The target is a DUF7344 domain-containing protein from Halobacteria.

Target sequence: MNRTDAFRVLASADRQLILHELVTADGPLAVETLSRHVAMRRHRLPPETVSDEQIERAQVRLVHQHFQILLERELVTVDWDRNEVALADTPALETLLDAATELDQWPPDDMPNYSEHESDHNRQAGLTD

Starting binder: QPPDYVPPPKLLYEAGLEFLRRVQERGGRISEEEAERIYEEILFEKYIREEGLSPETARRRAREFAEDYFRNLRQ

Modelled complex:
């Protein structure tokens, strides 16, 4: 994967959120958990307010649009017995993460991570669109 | 042309996961034509079993949705 391809992957808020969730977890995430977190951050909603419909829509997008691209580019792997996704240990991932560090705001900082207490960072301004 | 039937989101999610699993089991060495057929068959089976569609309706809707999905991927 070349640098231009890396920026094409990063040109999606959903894909930036997916990749950031996986980097932060530093390990596998269940597809359902990842989808819920992407939905919360994409819609700027706290966990208790995100609807099942929003989660289901995020699940469909991840599987039909994003995972196909991420798997094809060898950026992620999936454990099909557990339905868990993790970052791949590949040169393609290294190229992608290097490209991401050149963005002013990666992930988009108007889509805060609503994980618990210690990393409540909703002060970042961000990219949408 | 979008399809005239949109499956329930949960059905579509499960179909997509199963499709990706089958593609990855083959090391990604499935042609686009084979991939489209696999996805259509997964939808067809789910439409019959989970939505109770007739075989004729299930085949038509599965084909339409799979064709539309792969057409949009090529853009």
């Amino acid at each position: 994967m070349n640098r231009t391809d890396a920026f094409r992957v990063l040109a999606s808020a959903d894909r930036q959120l997916i990749l950031h969730e996986l980097v932060t977890a530093d390990g596998p995430l269940a597809v359902e958990t990842l989808s819920r977190h992407v939905a919360m951050r994409r819609h700027r909603l706290p966990p208790e307010t995100v609807s099942d419909e929003q989660i289901e829509r995020a699940q469909v997008r991840l599987v039909h649009q994003h995972f196909q691209i991420l798997l094809e580019r060898e950026l992620v792997t999936v454990d099909w017995d557990r339905n868990e996704v993790a970052l791949a240990d590949t040169p393609a991932l290294e190229t992608l993460l290097d490209a991401a560090t050149e963005l002013d705001q990666w992930p988009p900082d108007d889509m805060p991570n609503y994980s618990e207490h210690e990393s409540d960072h909703n002060r970042q301004a961000g990219l949408t669109d | 042309q979008p399809p005239d039937y949109v499956p329930p989101p949960k059905l579509l999610y499960e179909a997509g996961l199963e499709f990706l699993r089958r593609v990855q089991e083959r090391g990604g060495r499935i042609s686009e034509e084979e991939a489209e057929r696999i996805y259509e068959e997964i939808l067809f089976e789910k439409y019959i079993r989970e939505e109770g569609l007739s075989p004729e309706t299930a085949r038509r809707r599965a084909r339409e949705f799979a064709e539309d999905y792969f057409r949009n991927l090529r853009q």

All structures and outcomes here are predictions from a model, and none has been checked by experiment.

## Variant 1: L12→H

We begin in the binder's first helix, where L12 rests against the target's V60 and makes a backbone hydrogen bond to its H64. With histidine here, predicted affinity falls sharply. The model cannot place the binder with any confidence, perhaps because a rigid, polar ring is a poor partner for valine.

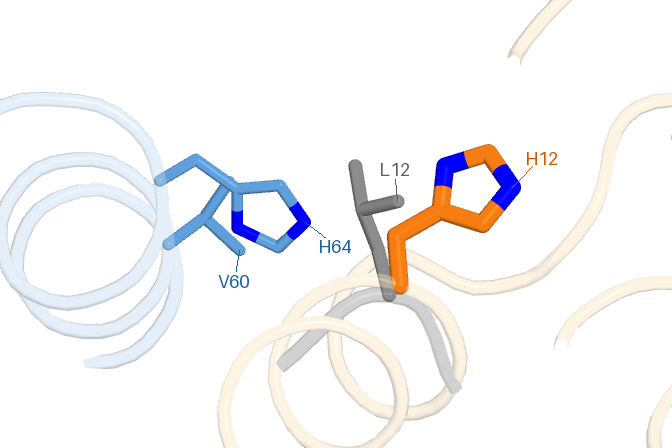
L12→H is overlaid on the earlier pose near V60 and H64, with the old side chain gray, the new one orange and target residues blue. Only one of the repeated predictions is pictured each time, with dashes for its possible hydrogen bonds; the text goes by what most predictions agree on, which may be fewer bonds.

## Variant 2: Y13→F

Next door, Y13 lies against the target's V31, Q59 and V63. Removing its hydroxyl is predicted to diminish binding. Phenylalanine keeps those partners and also touches the target's E32, so the contacts do not explain the loss.

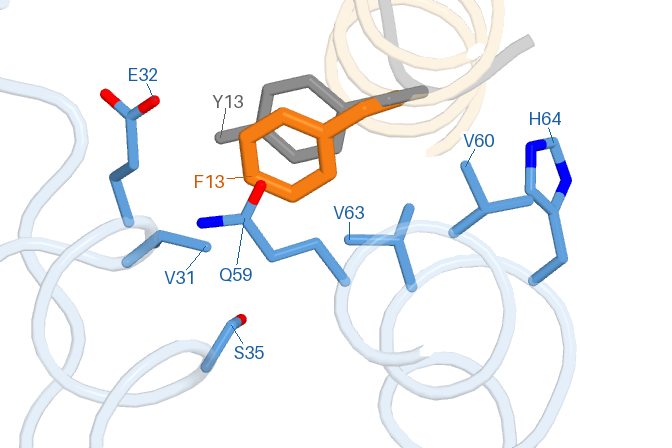
Y13→F is shown with target residues including V31, E32, Q59 and V63.

## Variant 3: L12→S + L17→S

These binder leucines cover the target's V60 and V63, respectively. The double serine variant is expected to be a much weaker binder, and it has no reliable placement. Small polar side chains probably leave both valines poorly covered, though we cannot say which substitution costs more.

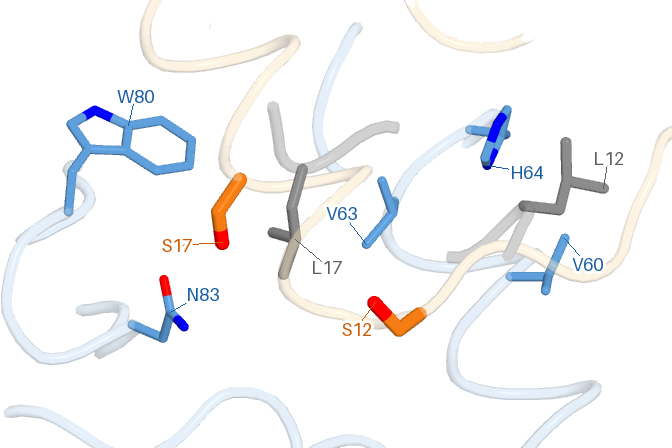
L12→S + L17→S is overlaid on the earlier pose near the target's V60, V63 and H64.

## Variant 4: P7→E + L53→I

Both positions sit in binder loops, without lasting contact with the target. Predicted affinity falls. The new residues make no steady contact either, so any cause is probably indirect, such as altered loop shape or flexibility.

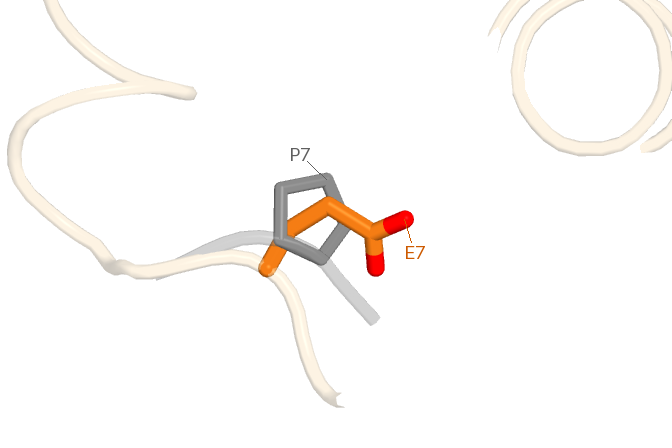
P7→E is shown with no target residue close enough to draw.

## Variant 5: L17→M

In the first helix, L17 touches the target's V63. Methionine is predicted to boost binding, and this variant becomes the parent sequence.

M17 keeps V63 and extends to the target's W80 and N83. Its longer, unbranched side chain can bend to fit a surface, and its sulfur sits well against aromatic rings. That reach may explain the gain, which comes even though the binder's Y69 loses a hydrogen bond to the target's Q68.

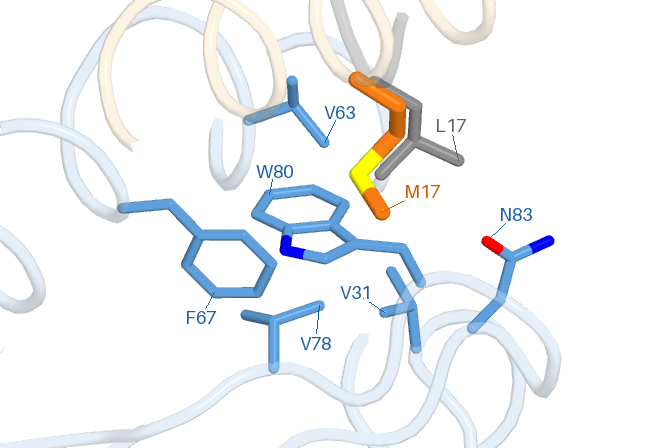
L17→M is shown with target residues including V63, F67, W80 and N83.

## Variant 6: Y13→L + R21→N

Y13 meets the target's V31, Q59 and V63, while R21, two helical turns along, leans on the target's W80. Together these substitutions are predicted to diminish binding greatly. L13 no longer reaches V31, and N21 still touches W80. Shorter side chains may cover the surface less well, but either change could be responsible.

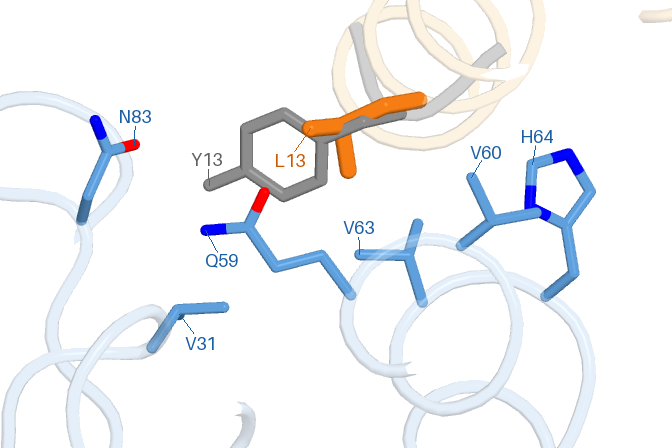
Y13→L is shown with target residues including V31, Q59 and V63.

## Variant 7: G16→Q

G16, in the first helix, only grazes the target's V63 and H64. With glutamine, predicted affinity drops steeply. Q16 lies against H64, but the binder now sits differently on the target. Glycine's lack of a side chain probably lets the helix approach closely, leaving little room for glutamine.

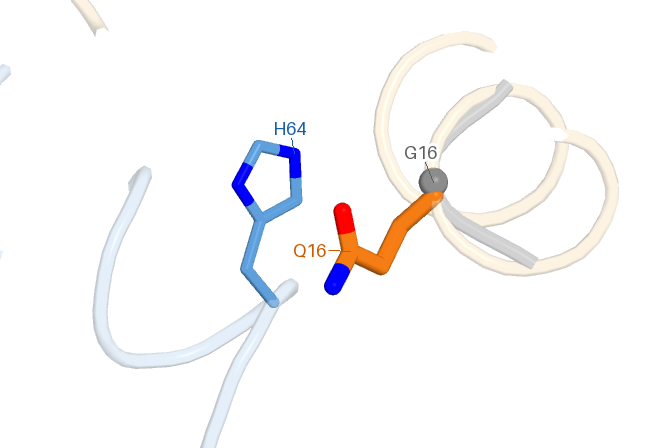
G16→Q is shown by the target's H64, with the earlier binder overlaid on the variant's pose.

## Variant 8: R21→Q

Here we change only the arginine that rests on the target's W80. Predicted affinity is essentially unchanged, and we keep the parent sequence. Glutamine also lies against W80, which suggests that this contact does not need a positive charge.

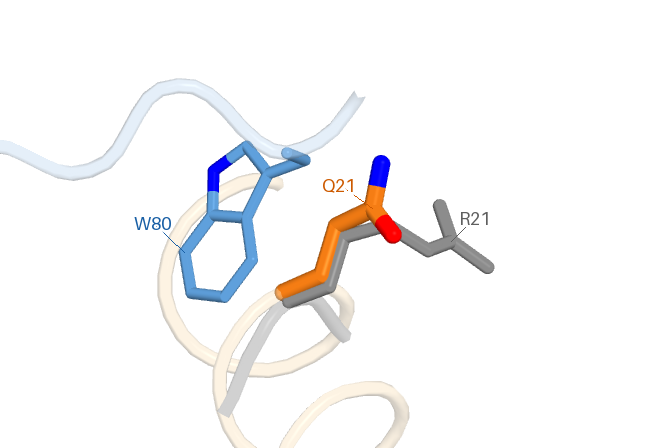
R21→Q is shown beside the target's W80.

## Variant 9: L12→N + M17→W

In the parent sequence, L12 touches the target's V60, and M17 spans its V63, W80 and N83. This variant is expected to be a far weaker binder.

Yet the contacts multiply. N12 keeps V60 and hydrogen-bonds to the target's H64. W17 adds the target's V31, F67 and V78, plus a hydrogen bond to N83. Meanwhile, the binder's L20 loses the target's L71. Tryptophan may crowd its neighbors, or asparagine may be costly to bury; either way, more contacts need not mean a better fit.

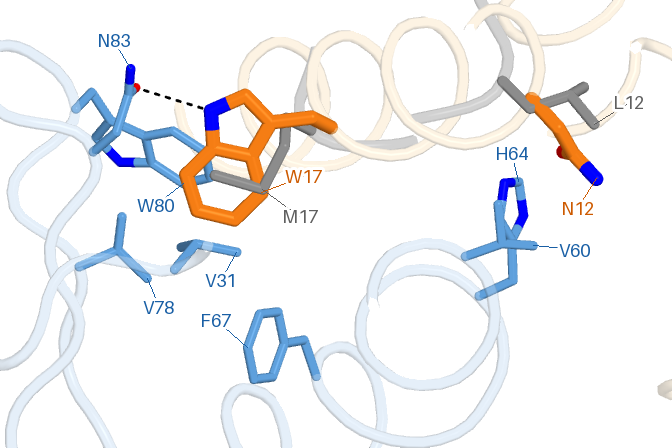
L12→N + M17→W is shown with target residues including V60, H64, F67, W80 and N83.

## Variant 10: L20→A

From the first helix, L20 reaches a largely hydrophobic patch formed by the target's V63, F67, Q68, L71 and W80. Trimming it to alanine is predicted to diminish binding severely. A20 makes no lasting contact and the binder shifts position, suggesting that leucine anchors the helix here.

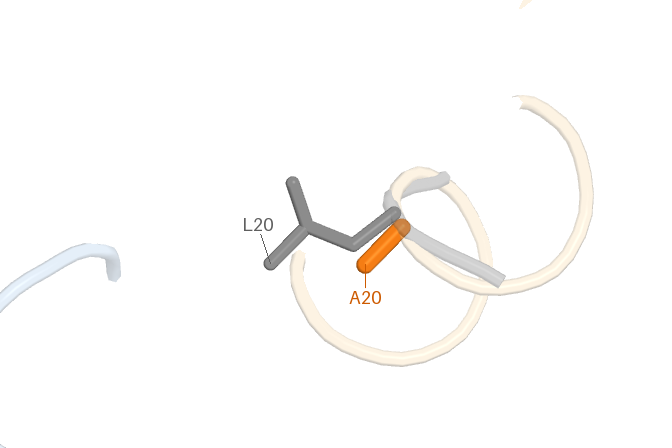
L20→A is shown with the earlier binder overlaid on the variant's pose and no target residue close enough to draw.

## Variant 11: Y13→P + Q24→N

Y13 covers the target's V31, Q59 and V63, while Q24, farther along the same helix, rests on the target's W80 and hydrogen-bonds to it. Predicted affinity plunges, and no trustworthy pose emerges. Proline removes the aromatic ring and tends to disrupt helices, while asparagine may be too short for W80. We cannot separate these effects.

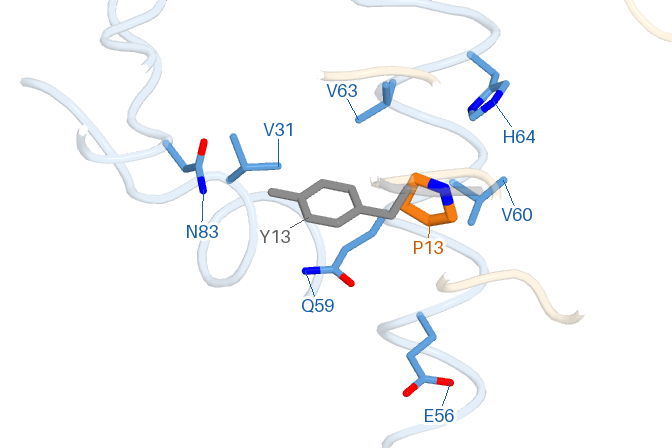
Y13→P is overlaid on the earlier pose near target residues including V31, Q59 and V63.

## Variant 12: L20→D

We return to the leucine that sits among the target's V63, F67, Q68, L71 and W80. The aspartate variant is expected to be a weaker binder. It adopts another pose, in which D20 only brushes Q68. A short, charged side chain presumably cannot replace leucine's hydrophobic packing, though the contacts do not tell us why it costs less than alanine.

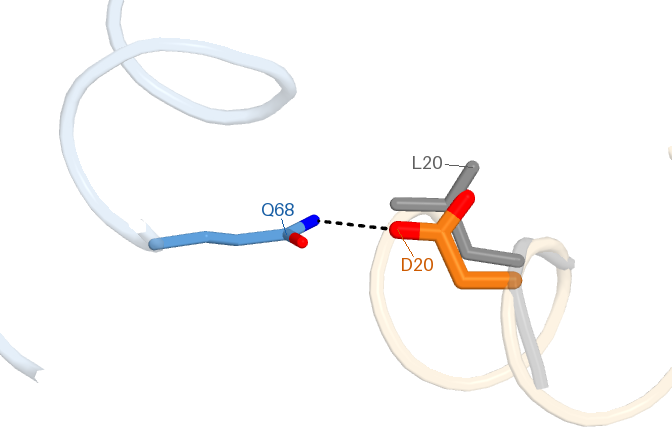
L20→D is shown by the target's Q68, with the earlier binder overlaid on the variant's pose.

## Variant 13: R21→I

This substitution puts a hydrophobic residue where arginine meets the target's W80. Predicted affinity falls a long way. I21 still touches W80, and the binder's Y69 even regains its hydrogen bond to the target's Q68, so the contacts offer no explanation. Since glutamine is tolerated, the position may prefer a flexible chain with a polar tip to one that branches near the backbone.

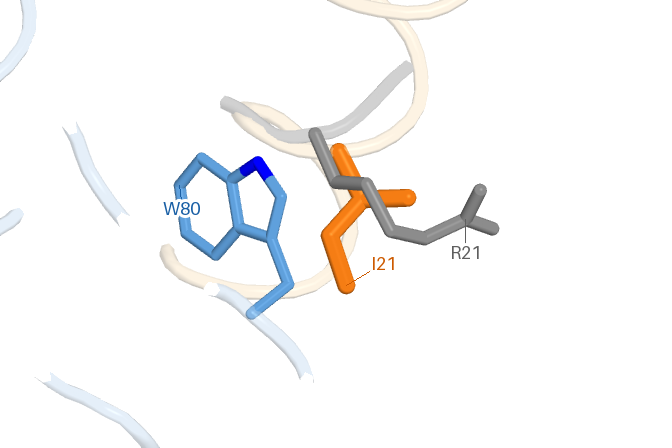
R21→I is shown beside the target's W80.

## Variant 14: P9→F + R71→D

P9, early in the binder's first helix, touches the target's E56; the binder's R71, in its third helix, has no steady partner on the target. The pair is predicted to diminish binding substantially.

The binder docks differently, with F9 against the target's V31, Q59, V63, W80 and N83, and D71 still making no steady contact. The new ring may compete for the surface that Y13 and M17 normally use, although the charge reversal could also matter.

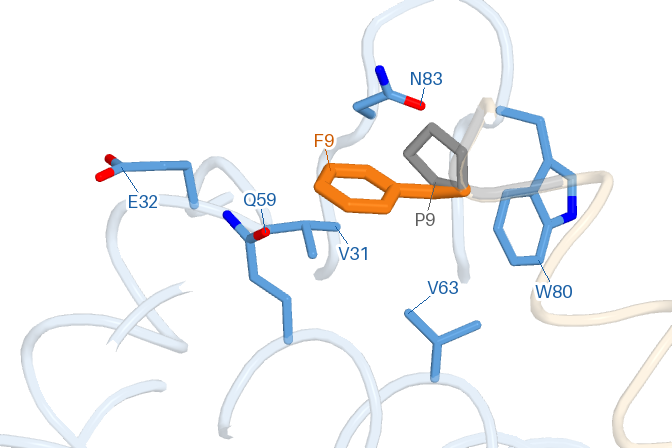
P9→F is shown near the target's V31, Q59, V63 and W80, with the earlier binder overlaid on the variant's pose.

## Variant 15: R21→K + A35→K

R21 leans on the target's W80, while A35, in the binder's second helix, makes no lasting contact. Predicted affinity rises, and both lysines join M17 in the parent sequence.

K21 still rests on W80, and K35 has no steady target partner, so the contacts leave the gain unexplained. Lysine's flexible chain may suit the tryptophan ring, or added positive charge may complement this acidic target. Neither substitution is tested alone, so neither can take the credit.

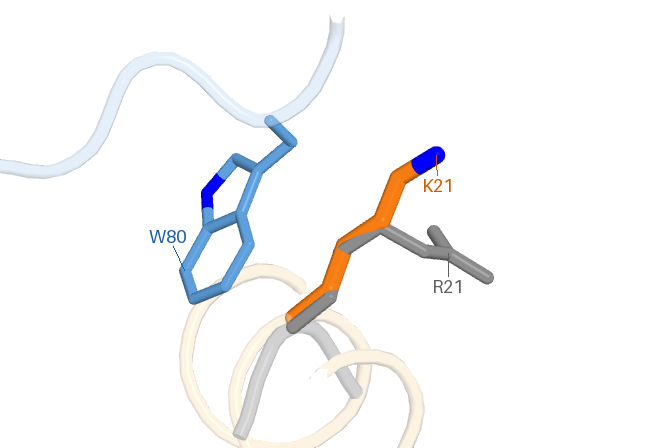
R21→K is shown beside the target's W80.

## Variant 16: L20→E

In the current parent sequence, L20 contacts the target's V63, Q68, L71 and W80. With glutamate, the design is expected to be a much weaker binder. The pose changes, and E20 merely skims Q68. As with alanine and aspartate, the likely problem is the loss of a hydrophobic side chain large enough to fill this patch.

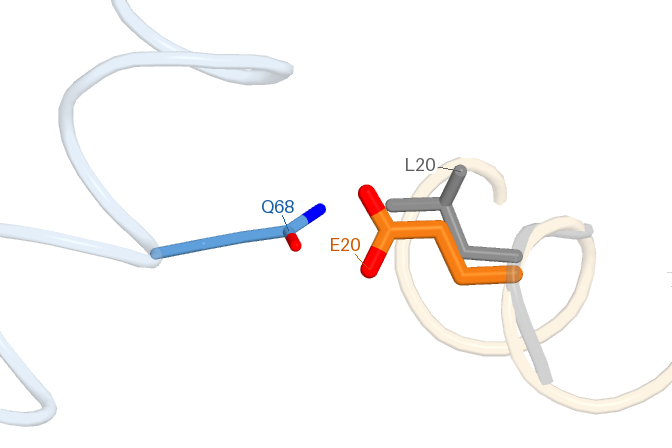
L20→E is shown by the target's Q68, with the earlier binder overlaid on the variant's pose.

## Variant 17: M17→E + Y69→T

M17 now lies against the target's V63, F67 and W80. Y69, from the third helix, rests on the target's H64 and hydrogen-bonds to its backbone. Predicted affinity falls dramatically, and the model finds no convincing placement. Glutamate would bring charge onto a hydrophobic surface, and threonine probably cannot reach H64; either or both could account for the loss.

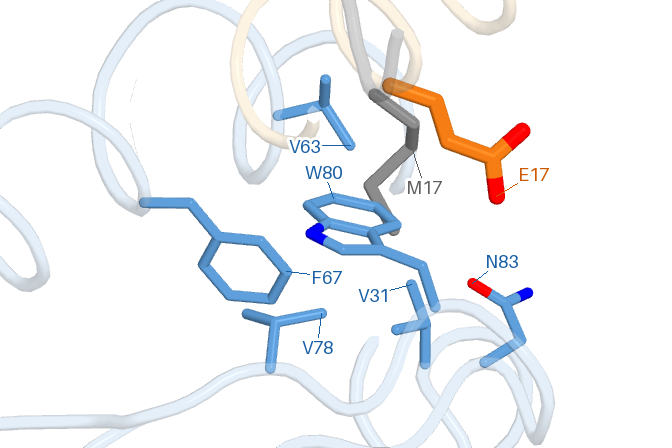
M17→E is shown near target residues including V63, F67 and W80.

## What this target wants

The best design overall is variant 15, carrying L17→M + R21→K + A35→K. Its interface is modelled with confidence, and it is expected to be a much stronger binder than the starting design.

Final binder: QPPDYVPPPKLLYEAGMEFLKRVQERGGRISEEEKERIYEEILFEKYIREEGLSPETARRRAREFAEDYFRNLRQ

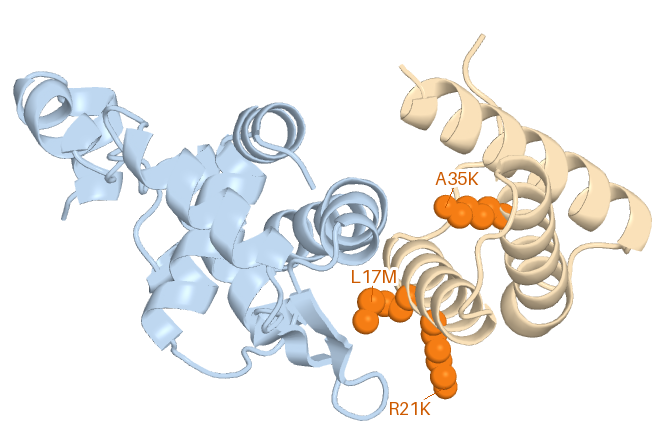
The final complex has the target in pale blue, the binder in pale orange and the side chains that differ from the start as orange spheres.

The predictions favor a closely fitting hydrophobic face on the binder's first helix. L12 covers the target's V60, and Y13, preferred over phenylalanine, spans V31, Q59 and V63. Glycine at binder position 16 appears to permit a close approach. Position 17 does best with flexible methionine against the target's V63, F67 and W80. Position 20 favors leucine, which fills the patch around the target's V63, Q68, L71 and W80.

Around this core, the predictions favor polar-tipped side chains. Binder position 21 suits a long, flexible residue against the target's W80: arginine and glutamine fare alike, and lysine, together with K35, is expected to bind more strongly. The binder's Q24 hydrogen-bonds to W80, while its Y39 and Y69 pack against and hydrogen-bond to the target's H64, although none of these is tested on its own.

The predictions argue against histidine at binder position 12, glutamine at 16, small or acidic residues at 20, and isoleucine at 21. They also call for caution with bulky additions that gain contacts while disturbing the pose or the neighboring packing.